# Reading a minibinder interface on a CoA-binding domain

The surface this binder covers is a spread of loops and adjoining helices, with arginines on one side, mixed charges on another and largely nonpolar ground between. It belongs to a CoA-binding domain-containing protein from Cutaneotrichosporon.

Target sequence: MFTEIPPHAEHFMSAPRFAVVGRVLEDDSRFDYKVLEWYTDRKLPVTGVRAPRDGYDNKKGVLGQKVVDDVVSLPDLANTSISVILHPALGIKMMHTLFPEPRRPEAEPHALWFQPGAESDEIWEFVKARGITDKVVLGDHACILVSGDDARKAPKAAL

The 92-residue minibinder meets it mainly through helices 2 and 3.

Starting sequence: SSEEIRKIFKKLDKLADRAEKALEKGDFKKLDELLEELEYETLENYMPFILENFEGTPDPESKENLKIFKKFMKRVEELVKKAEEAKKKAKQ

The predicted pose of the binder on its target:
């Protein structure tokens, strides 16, 4: 199942900046935190994205990383790849925000990676209808914690 | 662990039942709280299930539990849509 680099994961990891969209980001037992930590440990430039809610203060950041309220507040979205840890009922709304009609390719994210459980048939249909399949990593077997390091490294033997 | 996954399904079913009852009563503040918890808990239990059972070749029980999980994910999506429709109707 996790024996291959997921399609488009190398494109995803080619971005100079990253973001992690999640609901919590702060609890170290949770996967949105673990994905943010994955980037942080590797010293990859990363910004957290978390909708405002009681009990969380985005101004404090998490793991020393800035946290913004919304994907449209991300700096330089066109050079940012987004890891998504949202239920697809929320993720579909985010996709409509990131990919309005008509499309503005210069303002779209570089790529998105939906972690296992974050995708749905509706998101798949959206991705196909917008013609953005090349920008998106999907699949139950596509987890950045498993395949992200392989996807970010070029084969050394090719040099 | 099949027994832990069954406990997760029971917990998620209970949350969904409470959300459906809040929807029926028109208690939208409670409904939003329950849906938020439901959305979060569903995703947070899905990822470790995938990582623990689908790294290699999954056994038939894991494949069956995946189907149950995906059916539950769709139930949550439908609840969110029904909640939005009910809120719009209440504003009329």
């Amino acid at each position: 199942m996790f024996t291959e680099i997921p399609p488009h994961a190398e494109h995803f990891m080619s971005a100079p900046r990253f973001a992690v969209v999640g609901r919590v980001l702060e609890d170290d037992s949770r996967f949105d935190y673990k994905v943010l930590e994955w980037y942080t440990d590797r010293k990859l430039p990363v910004t957290g994205v978390r909708a405002p809610r009681d009990g969380y203060d985005n101004k404090k950041g998490v793991l020393g990383q800035k946290v913004v309220d919304d994907v449209v507040s991300l700096p330089d979205l066109a050079n940012t790849s987004i890891s998504v840890i949202l239920h697809p009922a929320l993720g579909i709304k985010m996709m409509h925000t990131l990919f309005p009609e008509p499309r503005r390719p210069e303002a779209e994210p570089h790529a998105l990676w939906f972690q296992p459980g974050a995708e749905s048939d509706e998101i798949w249909e959206f991705v196909k209808a917008r013609g953005i399949t090349d920008k998106v990593v999907l699949g139950d077997h596509a987890c950045i914690l498993v395949s992200g390091d392989d996807a970010r490294k070029a084969p050394k033997a090719a040099l | 662990s099949s027994e832990e996954i069954r406990k997760i399904f029971k917990k998620l079913d209970k949350l969904a039942d409470r959300a459906e009852k809040a929807l029926e009563k028109g208690d939208f503040k409670k409904l939003d709280e329950l849906l938020e918890e439901l959305e979060y808990e569903t995703l947070e239990n899905y990822m470790p299930f995938i990582l623990e059972n689908f790294e290699g070749t999954p056994d038939p029980e894991s494949k069956e539990n995946l189907k149950i999980f995906k059916k539950f994910m769709k139930r949550v999506e439908e609840l969110v849509k029904k909640a939005e429709e009910a809120k719009k109707k209440a504003k009329q």

The structures are computed, and every effect is judged from a modelled interface, not measured. Each step mutates the incumbent, the best design so far.

## The central histidine and the binder's loop

Step 1 is E39H+M73L. Binder Glu39 pairs with target Arg23 and lies against His87 and Leu90, while binder Met73 touches target His87, Pro88 and Gly117. The pair is predicted to strongly disfavor binding. The variant has no reliable placement, and either mutation could be responsible.

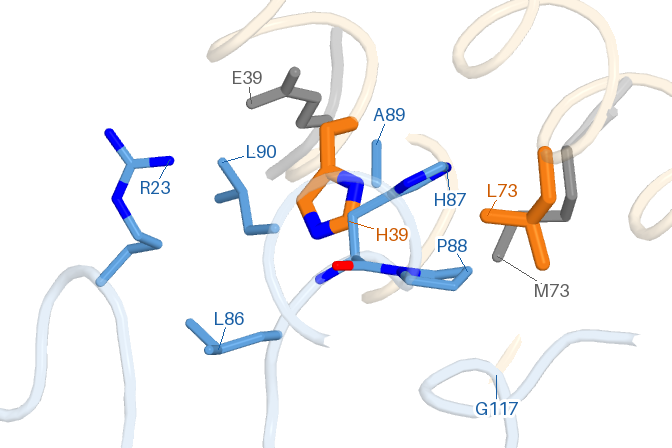
E39H+M73L overlaid on the earlier pose near target Arg23 and His87, with old side chains gray, new ones orange and target residues blue. Each close-up shows one of several predicted models, with close polar atoms joined by dashes; a bond that most other predictions lack is treated as absent in the text.

E55D+G56D alters the binder's loop, where Glu55 has no lasting contact and Gly56 grazes target Met1. Predicted binding is far weaker than the incumbent's. No dependable pose emerges, which such sparse contacts do not explain.

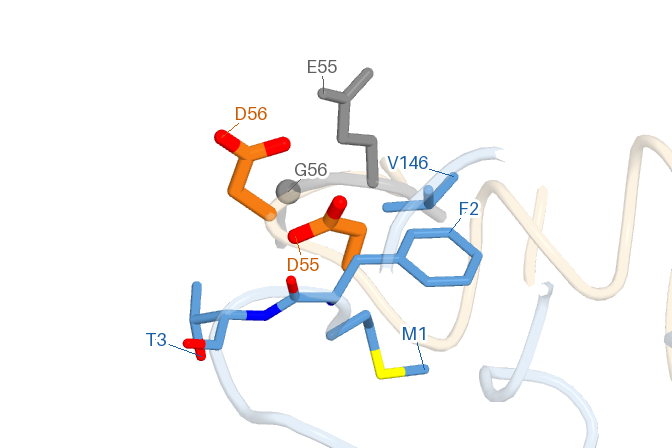
E55D+G56D overlaid on the earlier pose near target Met1 and Val146.

In L43I+E44V+V80I+E84K, the original binder residues touch, respectively, target Ile85, Leu86 and Gly117; Arg30 and Phe31; Ala89; and Lys93. Modelled recognition is far poorer, and the pose is uncertain. Branching near the helix backbone, or a lysine facing target Lys93, may contribute.

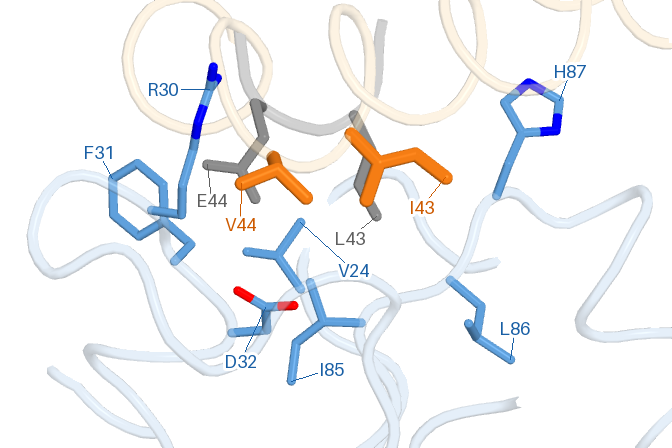
E44V and L43I overlaid on the earlier pose near target Arg30, Phe31 and Ile85.

E39V+L43Q+L51F+E84D revisits three of those binder positions and adds Leu51, which rests on target Phe31 and Cys143. With this set, the binder is expected to underperform the incumbent. Its Val39 keeps target His87 and Leu90, but the other new side chains only brush the surface, and several salt bridges disappear. Polar glutamine plausibly suits the patch at target Ile85 poorly.

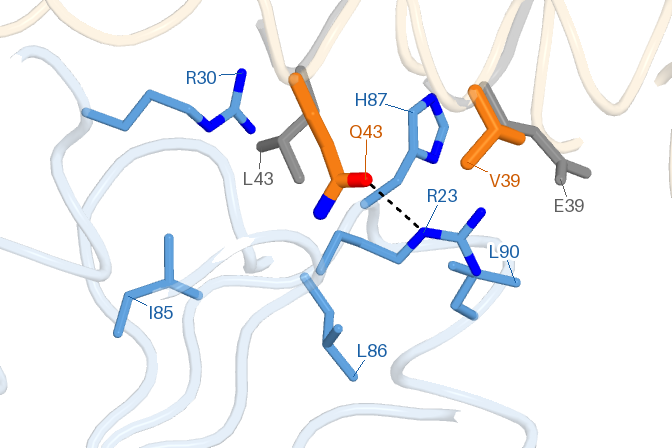
L43Q and E39V near target Arg23, Ile85 and His87, with the old binder overlaid on the new pose.

## The aromatic contacts and their neighbors

Y40F+L66M changes binder Tyr40, which touches target Val24 and hydrogen-bonds to Arg30, and binder Leu66, which skims target Asp140. The mutations are predicted to disfavor binding heavily. No clear pose remains, though losing a polar group beside the arginine is a possible cause.

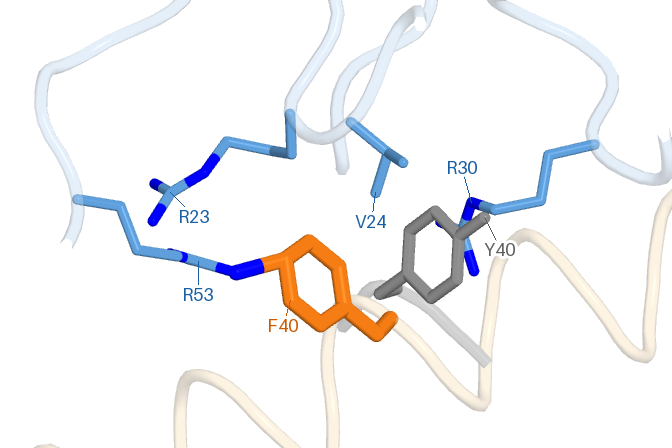
Y40F beside target Arg23, Val24, Arg30 and Arg53.

Y46W+L51V replaces binder Leu51 along with Tyr46, which covers target Pro116 and Gly117 and hydrogen-bonds to Asp140. The computed association is much weaker, with no settled placement. The larger ring may fit badly, or valine may fall short of target Phe31.

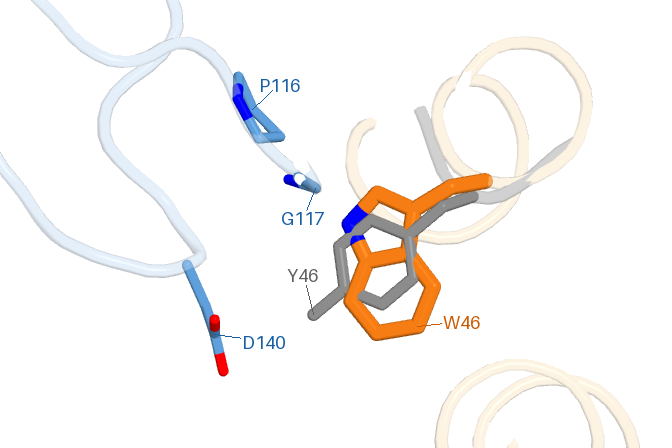
Y46W beside target Pro116, Gly117 and Asp140.

G56F+V76S changes the binder's loop glycine near target Met1 and its Val76, which leans on target His87. Predicted recognition is poorer than the incumbent's, and the pose is unresolved. Lost loop flexibility or lost nonpolar contact could account for it.

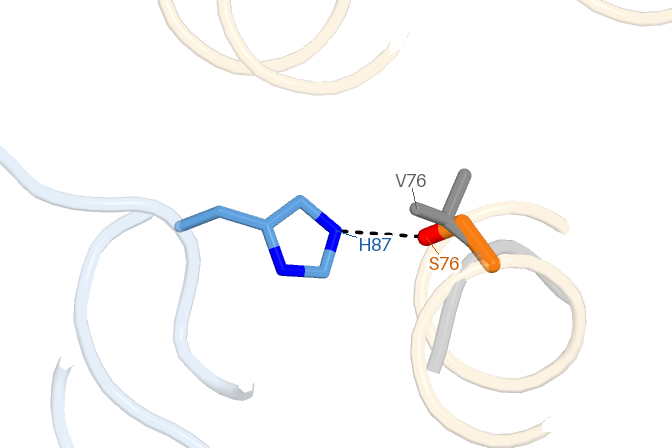
V76S beside target His87.

E44Y+L51I alters two binder residues touching target Phe31, with Glu44 also hydrogen-bonding to its backbone. Carrying both, the binder is expected to fall far behind. It cannot be placed reliably, perhaps because both new shapes fit awkwardly around that ring.

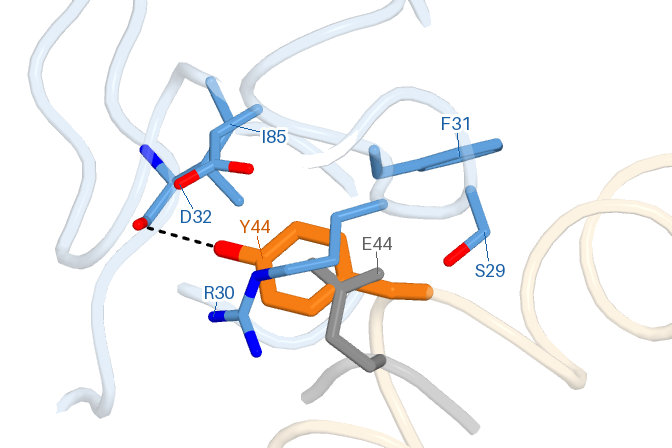
E44Y beside target Arg30, Phe31 and Asp32.

## The charged margins

E39K+K81E reverses the binder charges paired with target Arg23 and Glu122. This is predicted to work strongly against binding. No trustworthy pose results, and repulsion in place of two salt bridges is a reasonable suspicion.

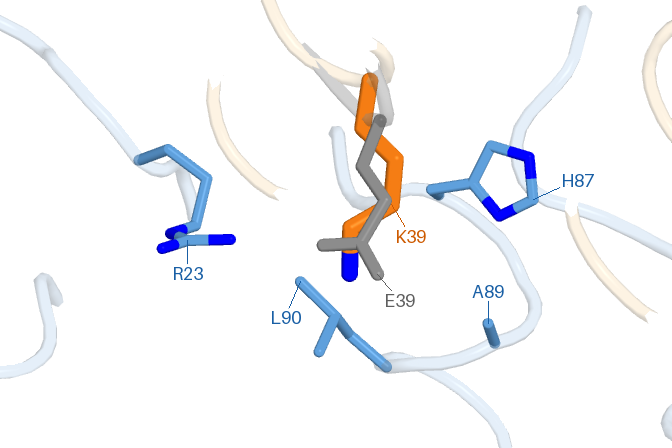
E39K overlaid on the earlier pose near target Arg23, His87 and Leu90.

E41K+E84F replaces the binder glutamates that pair with target Arg30 and Lys93. Modelled binding is far weaker, leaving the placement uncertain. One or both basic residues probably prefer an acidic partner.

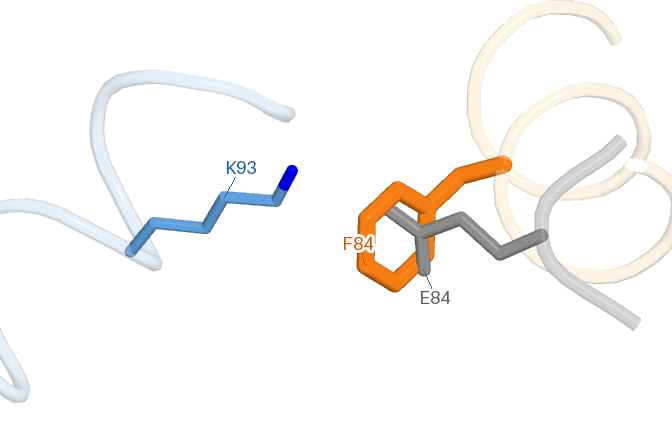
E84F beside target Lys93.

F54N+K81R changes binder Phe54, which lies on target His141, and binder Lys81, the partner of target Glu122. Computed recognition is much poorer, again without a firm pose. Since arginine preserves the charge, the missing ring is the likelier cause, though it is not tested alone.

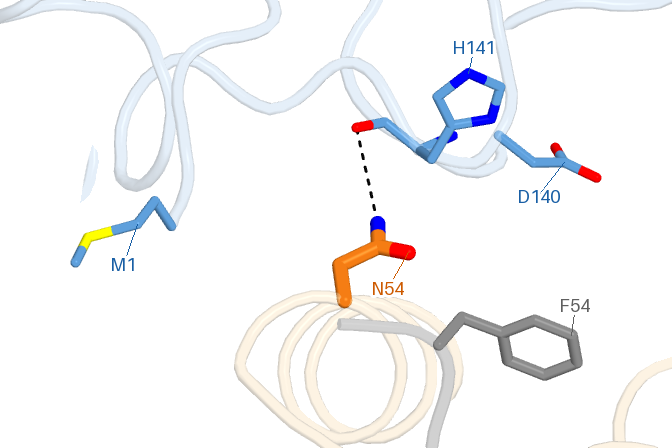
F54N beside target Met1, Asp140 and His141.

Y40D+I50L replaces binder Tyr40, against target Val24 and Arg30, and binder Ile50, against target Pro116 and Asp140. With this pair, the binder is predicted to outbind the incumbent, and both mutations carry forward. Its Asp40 forms salt bridges with target Arg30 and Arg53, while its Leu50 keeps the isoleucine's partners. The added charge pairing may outweigh losses elsewhere, including binder Glu44's hydrogen bond.

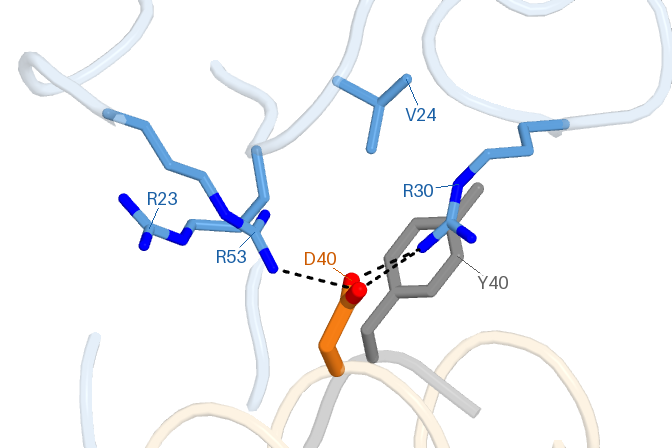
Y40D among target Arg23, Val24, Arg30 and Arg53.

## Around target Phe31 and His141

P48N+F54W changes binder Pro48, on target Phe31, and binder Phe54, now touching target Asp140 and His141. The pair is predicted to favor binding greatly and joins the incumbent. Binder Trp54 spreads over target His141, Cys143 and Val146 and makes a backbone hydrogen bond with His141. Binder Asn48 has no persistent contact, and Glu44 regains its hydrogen bond. The broader ring seems the likely contributor, although removing proline may also relax helix 2.

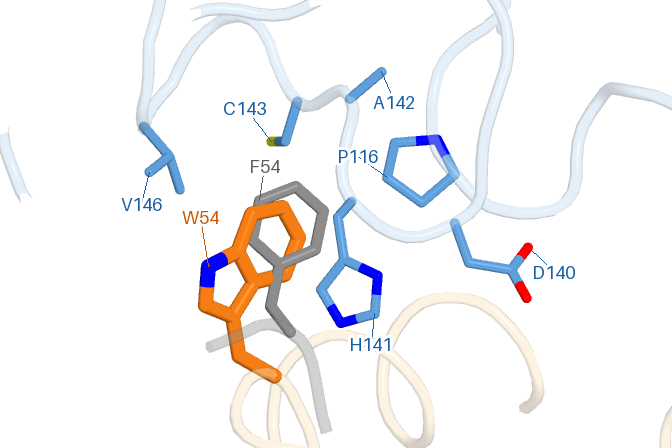
F54W beside target His141, Cys143 and Val146.

E44A+V80S trims binder Glu44, which contacts target Arg30 and the Phe31 backbone, and binder Val80, on target Ala89. Predicted binding is about as strong as in the incumbent, which stays. Binder Ala44 still touches target Arg30, while binder Ser80 makes only glancing contact. The glutamate's hydrogen bond looks dispensable here, though new contacts from the binder's loop may compensate.

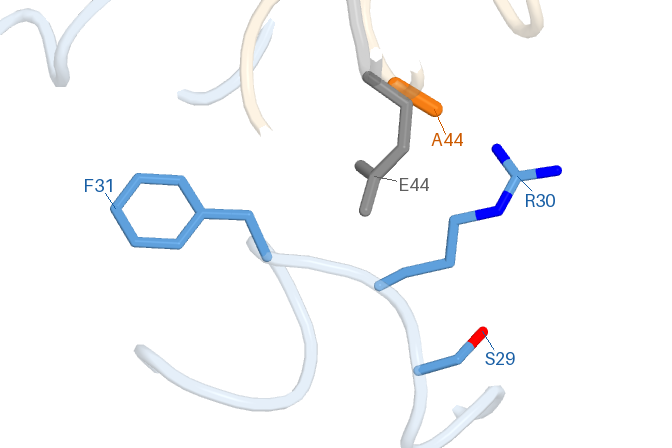
E44A beside target Ser29, Arg30 and Phe31.

## Around target His87 and Pro116

V76A+E77K changes binder Val76, on target His87, and binder Glu77, which touches target Ala89 near the like-charged Glu122. Modelled recognition is far poorer. Yet binder Lys77 pairs with target Glu122, and binder Ala76 still reaches target His87. Elsewhere, binder Leu43 loses that histidine and binder Trp54 its backbone hydrogen bond. The binder may sit differently, but the contacts do not explain so large a drop.

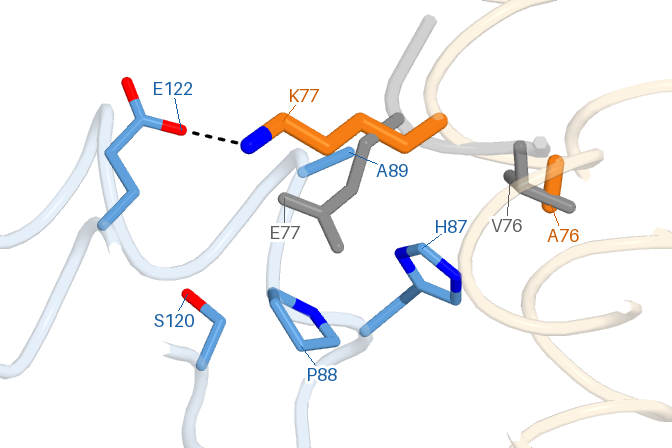
E77K and V76A near target His87, Ala89 and Glu122.

E39M+T42S+M47A+T57L spans helix 2 and the loop. Binder Glu39 now touches target His87 and Leu90 without its original salt bridge, and binder Thr42 grazes His87. Binder Met47 contacts target Phe31, Ile85, Gln115 and Pro116, while binder Thr57 has no regular partner. With all four mutations, the binder is expected to outbind the incumbent, and they are kept.

Binder Met39 holds the same partners, Ser42 and Ala47 touch lightly, and Leu57 still lacks a stable contact. Binder Asp40 gains a salt bridge to target Arg23 and binder Leu51 recovers target Cys143, though binder Trp54 loses its backbone hydrogen bond. Methionine may suit target Leu90 better than an unpaired acid, or alanine may let the helix settle.

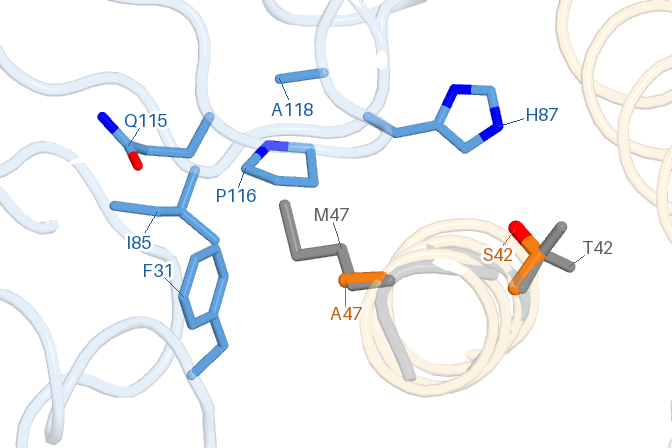
M47A and T42S near target Phe31, His87 and Pro116.

In D40E+L50Y+E77R+V80E, binder Asp40 starts among the target's arginines, binder Leu50 on target Pro116 and Asp140, and binder Glu77 and Val80 on target Ala89. The set is predicted to disfavor binding. Binder Arg77 and Glu80 gain salt bridges to target Glu122 and Lys93, but binder Glu40 lacks the one to target Arg23. Binder Tyr50 extends to target His141 and Cys143 while its neighbors Leu51 and Trp54 lose contacts, suggesting that it crowds them.

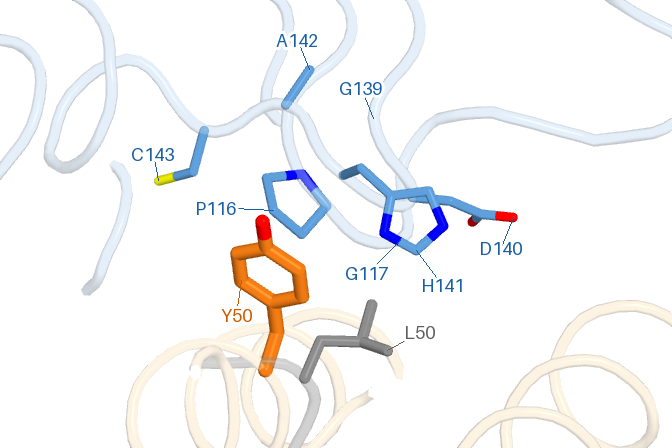
L50Y beside target Pro116, Asp140, His141 and Cys143.

## The whole interface

The best design comes from step 16 and carries E39M+Y40D+T42S+M47A+P48N+I50L+F54W+T57L. Its interface is confidently modelled, and its predicted binding is far better than the starting design's.

Final sequence: SSEEIRKIFKKLDKLADRAEKALEKGDFKKLDELLEELMDESLENYANFLLENWEGLPDPESKENLKIFKKFMKRVEELVKKAEEAKKKAKQ

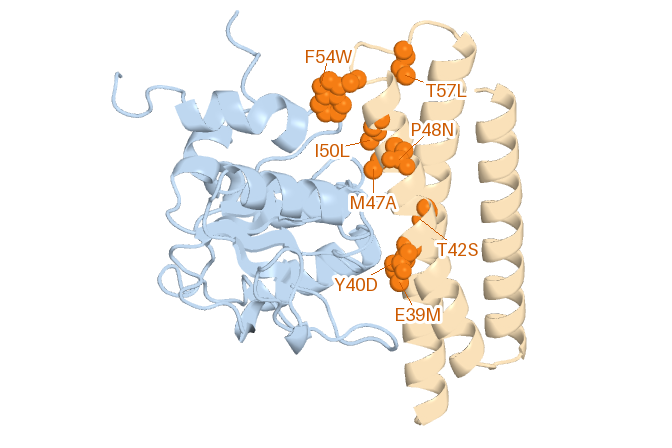
The final complex, with the target pale blue, the binder pale orange and side chains that differ from the start as orange spheres.

Because mutations always come in groups, preferences at single positions remain inferences. The predictions favor acidic binder residues facing target Arg23, Arg30 and Arg53: a short aspartate at 40, flanked by Glu36 and Glu41. They favor nonpolar binder residues Met39, Leu43, Met73 and Val76 around target His87. Across target Phe31, Pro116 and the His141 loop, they favor binder Tyr46, leucines at 50 and 51, and a broad tryptophan at 54. Binder Lys81 and Glu84 supply complementary charges at the margin, while positions 44, 47 and 80 tolerate smaller side chains.

The predictions argue against reversing charges in existing salt bridges, putting polar residues at binder positions 43, 54 or 76, and adding bulk at 44, 46 or 50. An extra salt bridge is no guarantee either: both variants that pair binder position 77 with target Glu122 lose packing elsewhere and are predicted to bind less well.